# Nanobody substitutions against a muconolactone isomerase domain

The target is a muconolactone isomerase domain-containing protein from Anaerolineae.

Target sequence: MKFLASNQMKQAPTAEVMALFPAEQARVAELMAQGVLEKLYVAADYSKAWLVFQAESEEIARQAVESLPLHKFLQVELTPLAEMN

Starting nanobody, numbered sequentially along the chain: QVQLVESGGGLVQAGGSLRLSCAASGSISSNNTMGWYRQAPGKERELVAAIYSGGSTDYADSVKGRFTISRDNAKNTVYLQMNSLKPEDTAVYYCNFLLSERGFFALYIGNYWGKGTPVTVSS

This is the structural model for those sequences.
């Protein structure tokens, strides 16, 4: 099953947030290599991001979202996606 | 598109000084927050210093009082003055930009890191 995570920043960047950038990038790459994070989209002005997760349940998808280092600084809405084809 | 070129690294004895530069090419807003990171062999990349769009700064505890971050908006350049260098400062140093305060998810676009500039501090 596929899940769309819609992400927005809760607050302006701080040193605490910037310190996590390398770890965030590494975790994203890890999830993509595992096939858990299928696709990532970023708005043209970089203000929003959408991540497509492949998981057996919404709980598993949420655990993957929460494993991202920046998760606690983001507003995240998780939406189940309908099967196509 | 922004390209970053770090320079000023090299070999220096403990207690010495180096000044790193990060020149940005392409279109950059003066509202950008900028940071210096470093990565020692076998370690994770860590934030060393940040300068915010309003000019305030932050430093890692390990470098406070020894390192100074600054910027020249007319030259699209950020600097890291490193004084009283220690062997534990040995790393590859990278600069990073946020394109704007609202452009947070630029972090997912891999082209804003430079190649880095190596610094070796001998005992």
């Amino acid at each position: 099953m596929k899940f769309l995570a819609s992400n927005q920043m809760k607050q302006a960047p701080t040193a605490e947030v910037m310190a996590l950038f390398p770890a965030e990038q590494a975790r994203v790459a890890e999830l993509m290599a595992q096939g858990v994070l299928e696709k990532l989209y970023v708005a043209a002005d970089y203000s929003k991001a959408w991540l497509v997760f492949q998981a057996e349940s919404e709980e598993i998808a949420r655990q993957a979202v929460e494993s991202l280092p920046l998760h606690k600084f983001l507003q995240v809405e998780l939406t189940p996606l309908a099967e196509m084809n | 598109q922004v390209q970053l070129v770090e320079s000023g690294g090299g070999l220096v004895q403990a207690g010495g000084s180096l000044r790193l530069s990060c020149a940005a090419s392409g279109s950059i807003s003066s509202n950008n927050t900028m940071g210096w990171y470093r990565q020692a062999p076998g370690k994770e990349r860590e934030l060393v210093a940040a300068i915010y769009s309003g000019g305030s700064t932050d430093y890692a505890d390990s470098v406070k009082g020894r390192f100074t971050i600054s910027r020249d908006n007319a030259k699209n350049t950020v600097y890291l003055q490193m004084n009283s260098l220690k062997p534990e400062d040995t790393a590859v140093y990278y600069c990073n930009f946020l394109l704007s305060e609202r452009g947070f998810f630029a972090l997912y676009i891999g082209n804003y890191w430079g190649k880095g500039t190596p610094v070796t501090v001998s005992s």

All structures and binding effects here are computed predictions, and no binder was made or tested.

## CDR3 and the neighboring CDR1

What happens when the binder takes L to Y at position 99 and Y to T at position 112? The variant ranks level with the starting design, which remains the baseline. In CDR3, residue 99 gives up the target's Y46 for a glancing contact with P13, while residue 112, previously without a steady partner, only grazes Q25.

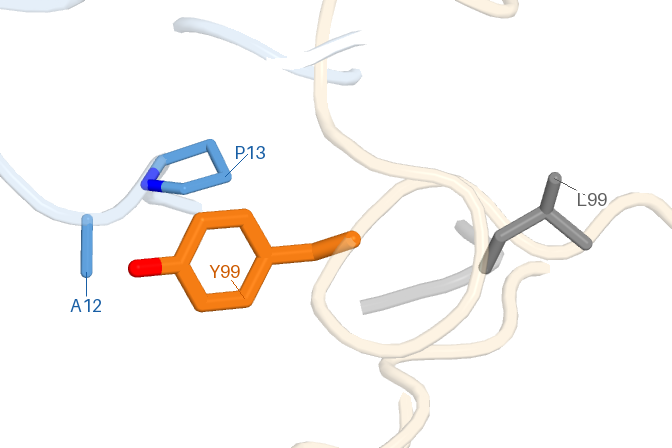
L to Y at position 99 near target A12 and P13, with the old binder overlaid on the new pose (old side chain gray, new orange, target blue). In every panel, a dashed line is a polar contact in that particular model; some don't hold up in repeat predictions, and the text doesn't count them.

How does L to I at position 107 compare? The rank is essentially unchanged, and leucine stays. The isomer loses the target's E24 but keeps F21 and the backbone hydrogen bond to Q25, which may matter more.

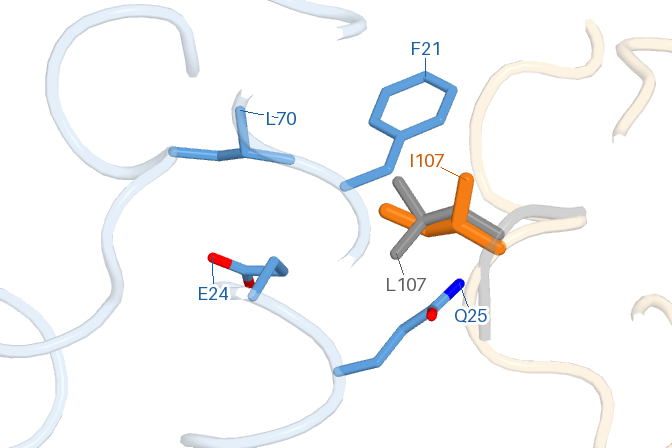
L to I at position 107, with target F21, E24 and Q25.

What does G to R at position 35, in CDR1, do? It is predicted to destabilize the complex severely and is discarded. Glycine only brushes the target's M18, whereas arginine reaches F21. Despite some gains elsewhere, binder T33 and A50 lose M18, and Y52 loses its hydrogen bond to the target's A15 backbone. A long, charged side chain probably suits this nonpolar patch poorly.

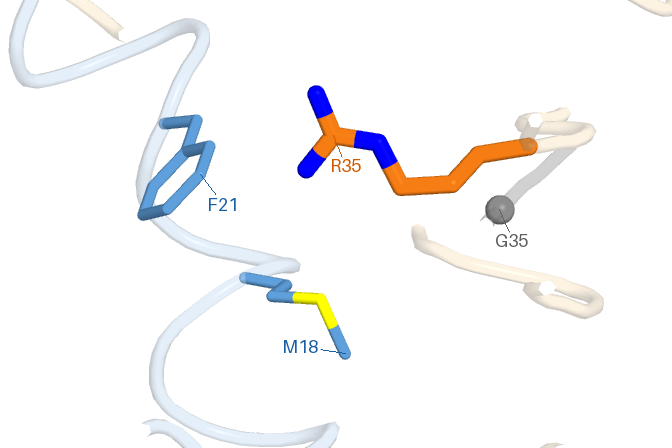
G to R at position 35, with target M18 and F21.

Where does L to I at position 99 with F to I at position 105 land? It ranks about even, so the baseline holds. Residue 99 still meets the target's Y46. F105 lies against target N7, Q8, Y46 through A49, and L74, but isoleucine keeps only Y46 and loses the backbone hydrogen bond to it. New contacts from binder R102 to S47 and A106 to Q25 may compensate.

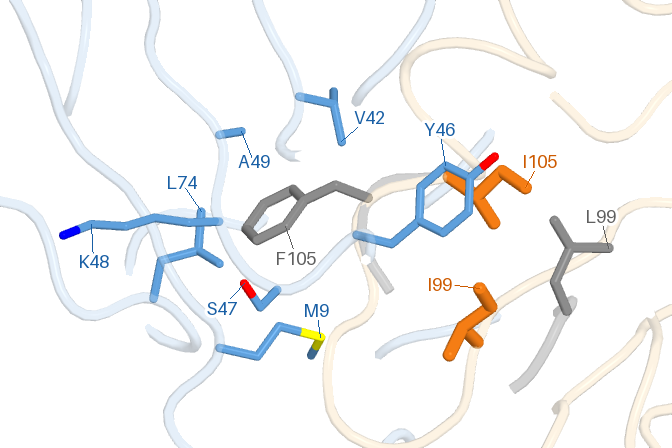
F to I at position 105 and L to I at position 99, with target Y46 through A49 and L74.

And N to K at position 96 with G to A at position 103? The pair makes no clear predicted difference and is left behind. Lysine just skims the target's Q25, and alanine's methyl group firms up glycine's faint contact with Y46.

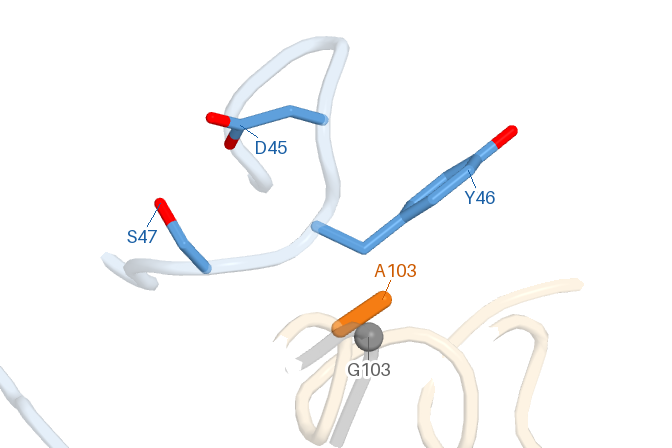
G to A at position 103, with target D45, Y46 and S47.

## CDR3 between target Y46 and F21

How does A to R at position 106 fare? It is predicted to stabilize the complex and becomes the baseline. Both side chains rest against the target's Y46, and binder E101 gains a contact with P13. Arginine can lay its long chain and positive charge along an aromatic ring, a plausible source of the gain.

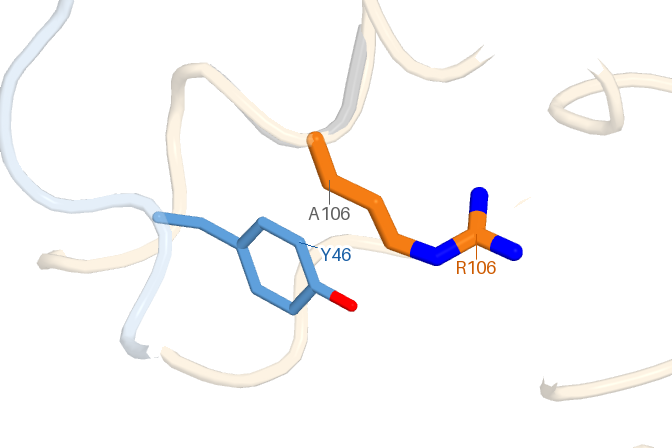
A to R at position 106, with target Y46.

What follows from F to H at position 104? The ranking hardly moves, and phenylalanine stays. The more polar histidine keeps the target's M9 and F21 but loses V17, L70, L74 and the backbone hydrogen bond with Y46. It instead touches A12 and P13 and hydrogen-bonds to the Q11 backbone, apparently an even trade.

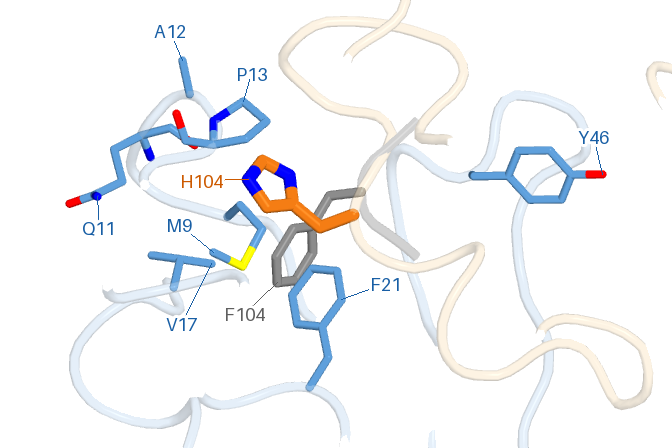
F to H at position 104, with target M9, Q11, P13 and F21.

What about R to F at position 106? This variant ranks lower, so arginine remains. Phenylalanine also contacts the target's Y46, while binder E101 loses P13. Arginine's charge or flexibility may serve better here than a second ring.

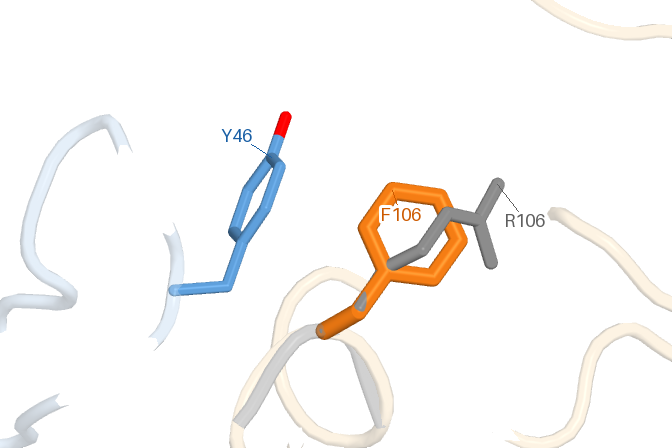
R to F at position 106, with target Y46.

Does R to D at position 102 alter the prediction? Not appreciably, and it is not kept. Arginine only grazes target D45 through S47, while aspartate makes a backbone-to-backbone hydrogen bond with S47. Tolerance of a charge reversal suggests that this side chain contributes little.

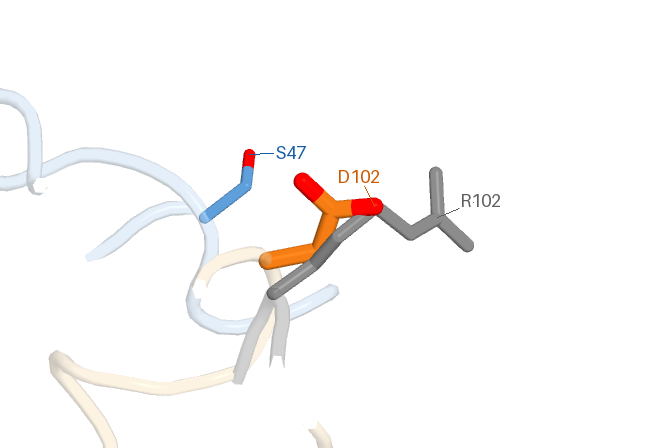
R to D at position 102, with target S47.

How does F to V at position 104 rank? It ranks higher and is carried forward. Valine keeps the target's M9 and F21 and adds P13, but gives up V17, L70, L74 and the backbone bond with Y46. The contacts alone do not explain the gain, though a compact nonpolar group may let the loop settle more easily.

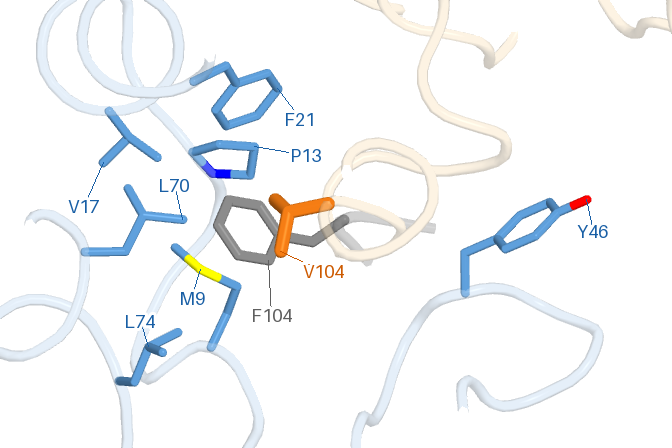
F to V at position 104, with target M9, P13, F21 and L74.

What is the effect of F to Y at position 105? The substitution is predicted to destabilize the complex and is dropped. Tyrosine has the same target partners and the same backbone bond with Y46, so the contacts offer no explanation. Its hydroxyl may be costly to enclose without a hydrogen-bond partner.

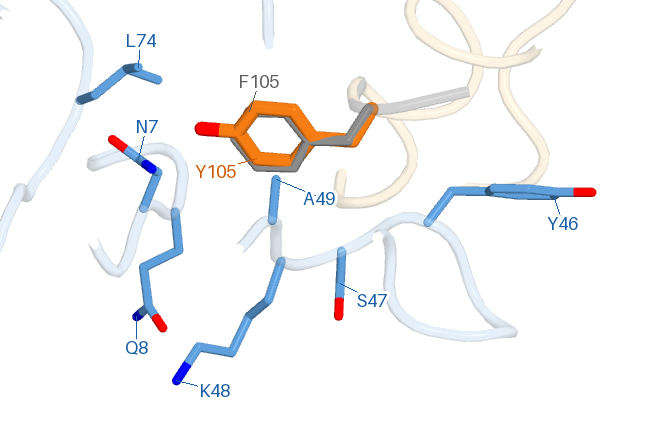
F to Y at position 105, with target N7, Q8, Y46 and L74.

## The CDRs along the target's helical face

What comes of Y to L at position 52, in CDR2, with Y to I at position 108? The variant ranks worse, leaving the baseline intact. L52 touches the target's T14 but lacks tyrosine's hydrogen bond to the A15 backbone. I108 loses the hydrogen bond to E24 and shifts from V28, V42 and A49 toward F21 and L70. Either missing hydroxyl could be responsible.

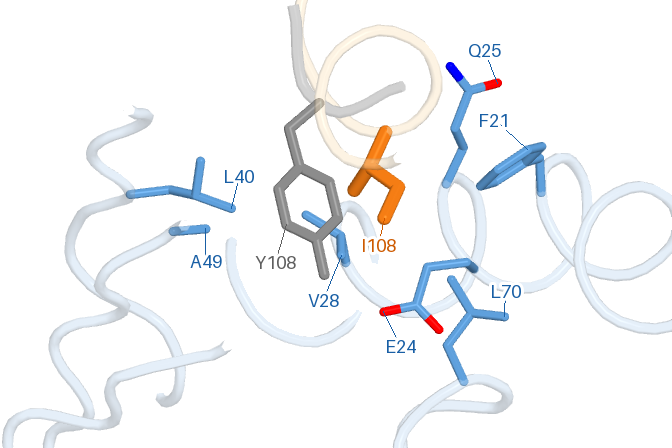
Y to I at position 108, with target F21, E24, V28 and L70.

How about G to M at position 35 with L to P at position 99? Together they are predicted to stabilize the complex, and both enter the baseline. Methionine reaches the target's M18 and F21 without arginine's charge, and binder Y52 and L98 gain M18 as A50 loses it. Proline retains leucine's contact with target Y46 and may stiffen CDR3. Neither substitution can be credited alone.

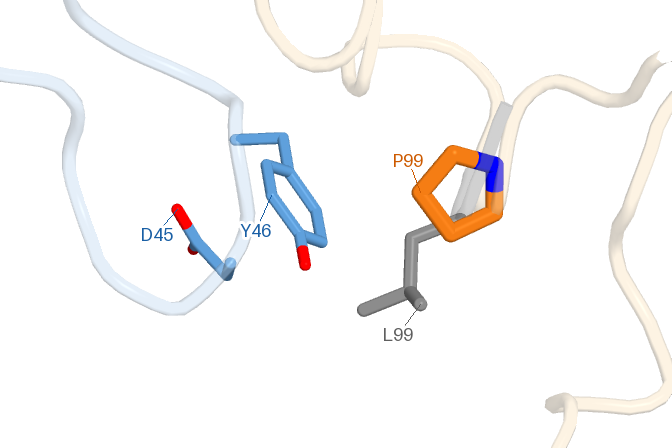
L to P at position 99, with target D45 and Y46.

## Along the CDR3 loop

How does F to Y at position 105 behave on this baseline? It again ranks lower and is set aside. The residue keeps its backbone bond with the target's Y46 but trades its nonpolar contact there for V42. The repeat supports the idea that a hydroxyl is unwelcome at this spot.

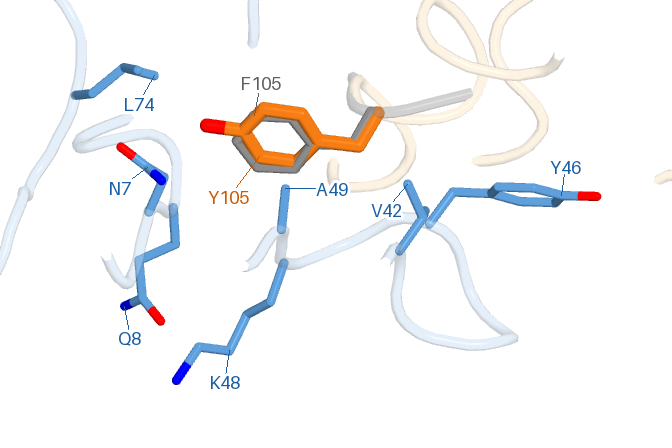
F to Y at position 105, with target V42, Y46 and L74.

Where does E to M at position 101 place? It ties approximately with the baseline, and glutamate stays. Both residues merely brush the target's A12 and P13, so removing the charge probably changes little.

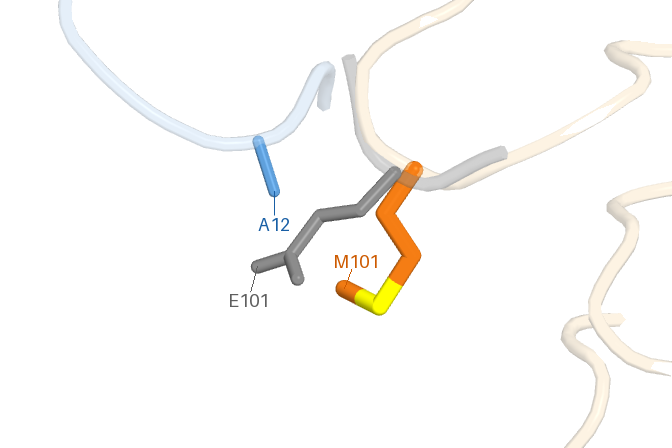
E to M at position 101, with target A12.

What results from Y to W at position 108? Tryptophan ranks worse and is not adopted. It still hydrogen-bonds to the target's E24 and touches V28 and A49, but exchanges V42 for L51. Since the bond survives, ring size and shape seem to count too.

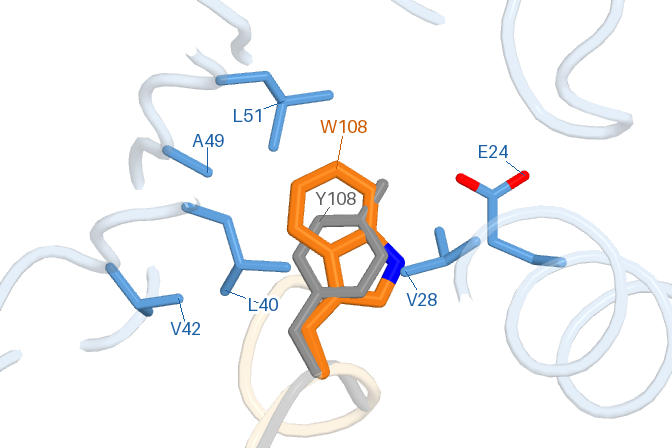
Y to W at position 108, with target E24, V28, V42 and L51.

What does R to P at position 106 bring? The variant ranks far lower, and arginine is retained. Residue 106 leaves the target's Y46 for M9 and F21, and neighboring binder F105 also loses its nonpolar contact with Y46. Proline's constrained backbone likely reshapes this part of the loop.

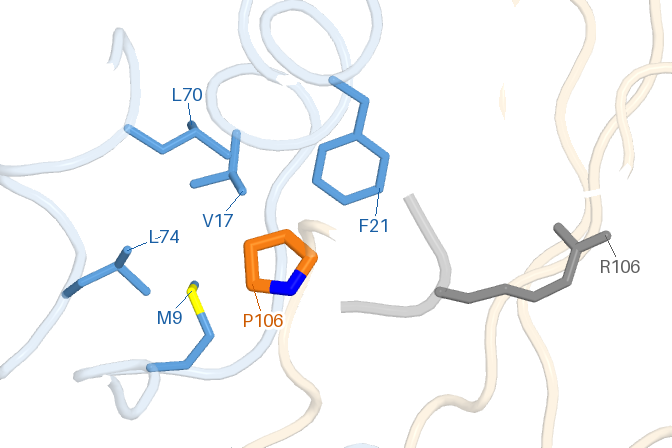
R to P at position 106 near target M9 and F21, with the old binder overlaid on the new pose.

## CDR1 and the CDR3 turn

How does M to Q at position 35 compare? The two rank about equally, and methionine stays. Glutamine keeps the target's M18 but loses F21, which binder Y112 picks up. A neutral side chain of similar length seems sufficient, even a polar one.

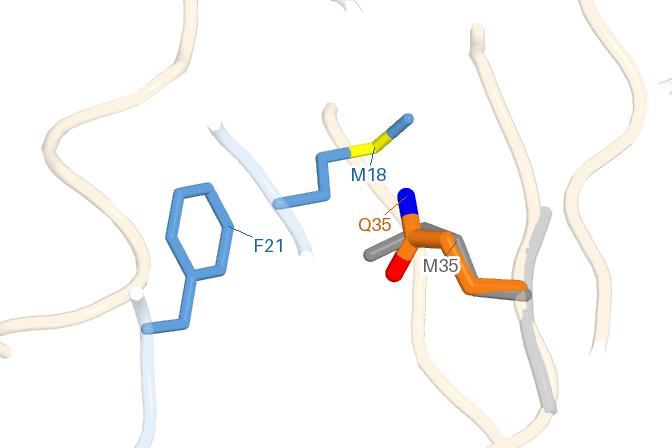
M to Q at position 35, with target M18 and F21.

What happens with G to M at position 103? It is predicted to destabilize the complex, so glycine remains. Methionine leans on the target's Y46, which glycine only grazes, while binder P99 loses that contact. Because alanine was tolerated in an earlier pair, bulk is a likelier cause than the loss of glycine itself.

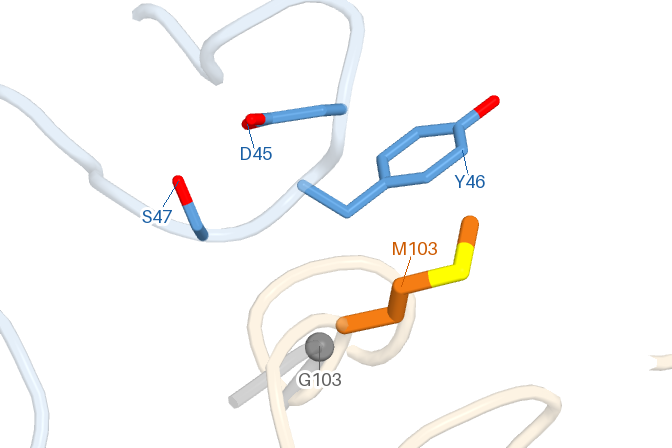
G to M at position 103, with target D45, Y46 and S47.

## What the target wants

The best design ranks far higher than the start and has a confidently predicted interface. It carries G to M at position 35, L to P at position 99, F to V at position 104 and A to R at position 106.

Final sequence: QVQLVESGGGLVQAGGSLRLSCAASGSISSNNTMMWYRQAPGKERELVAAIYSGGSTDYADSVKGRFTISRDNAKNTVYLQMNSLKPEDTAVYYCNFLPSERGVFRLYIGNYWGKGTPVTVSS

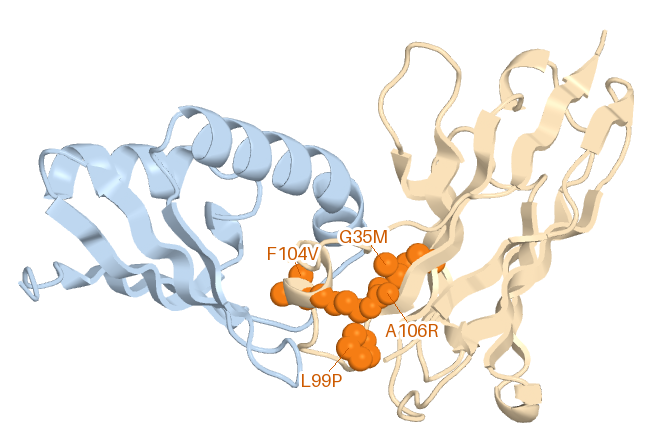
The final complex, with the target pale blue, the binder pale orange and the substituted side chains as orange spheres.

The predictions favor covering two target regions. Around A15, M18, F21 and Q25, binder L47, L98 and L107 supply nonpolar surface, while Y37, Y52 and W113 add hydrogen bonds. Position 35 suits a neutral, medium-length side chain, and position 104 a compact nonpolar one beside target M9 and F21.

Around target Y46, the favored binder has P99, a small residue at 103, phenylalanine at 105 and arginine at 106. Binder Y108 links the regions, hydrogen-bonding to target E24 while touching V28, V42 and A49. Positions 101 and 102 appear permissive.

The predictions disfavor arginine at binder position 35, bulk at 103, tyrosine at 105, phenylalanine and especially proline at 106, tryptophan at 108, and replacing Y52 and Y108 together with aliphatic residues.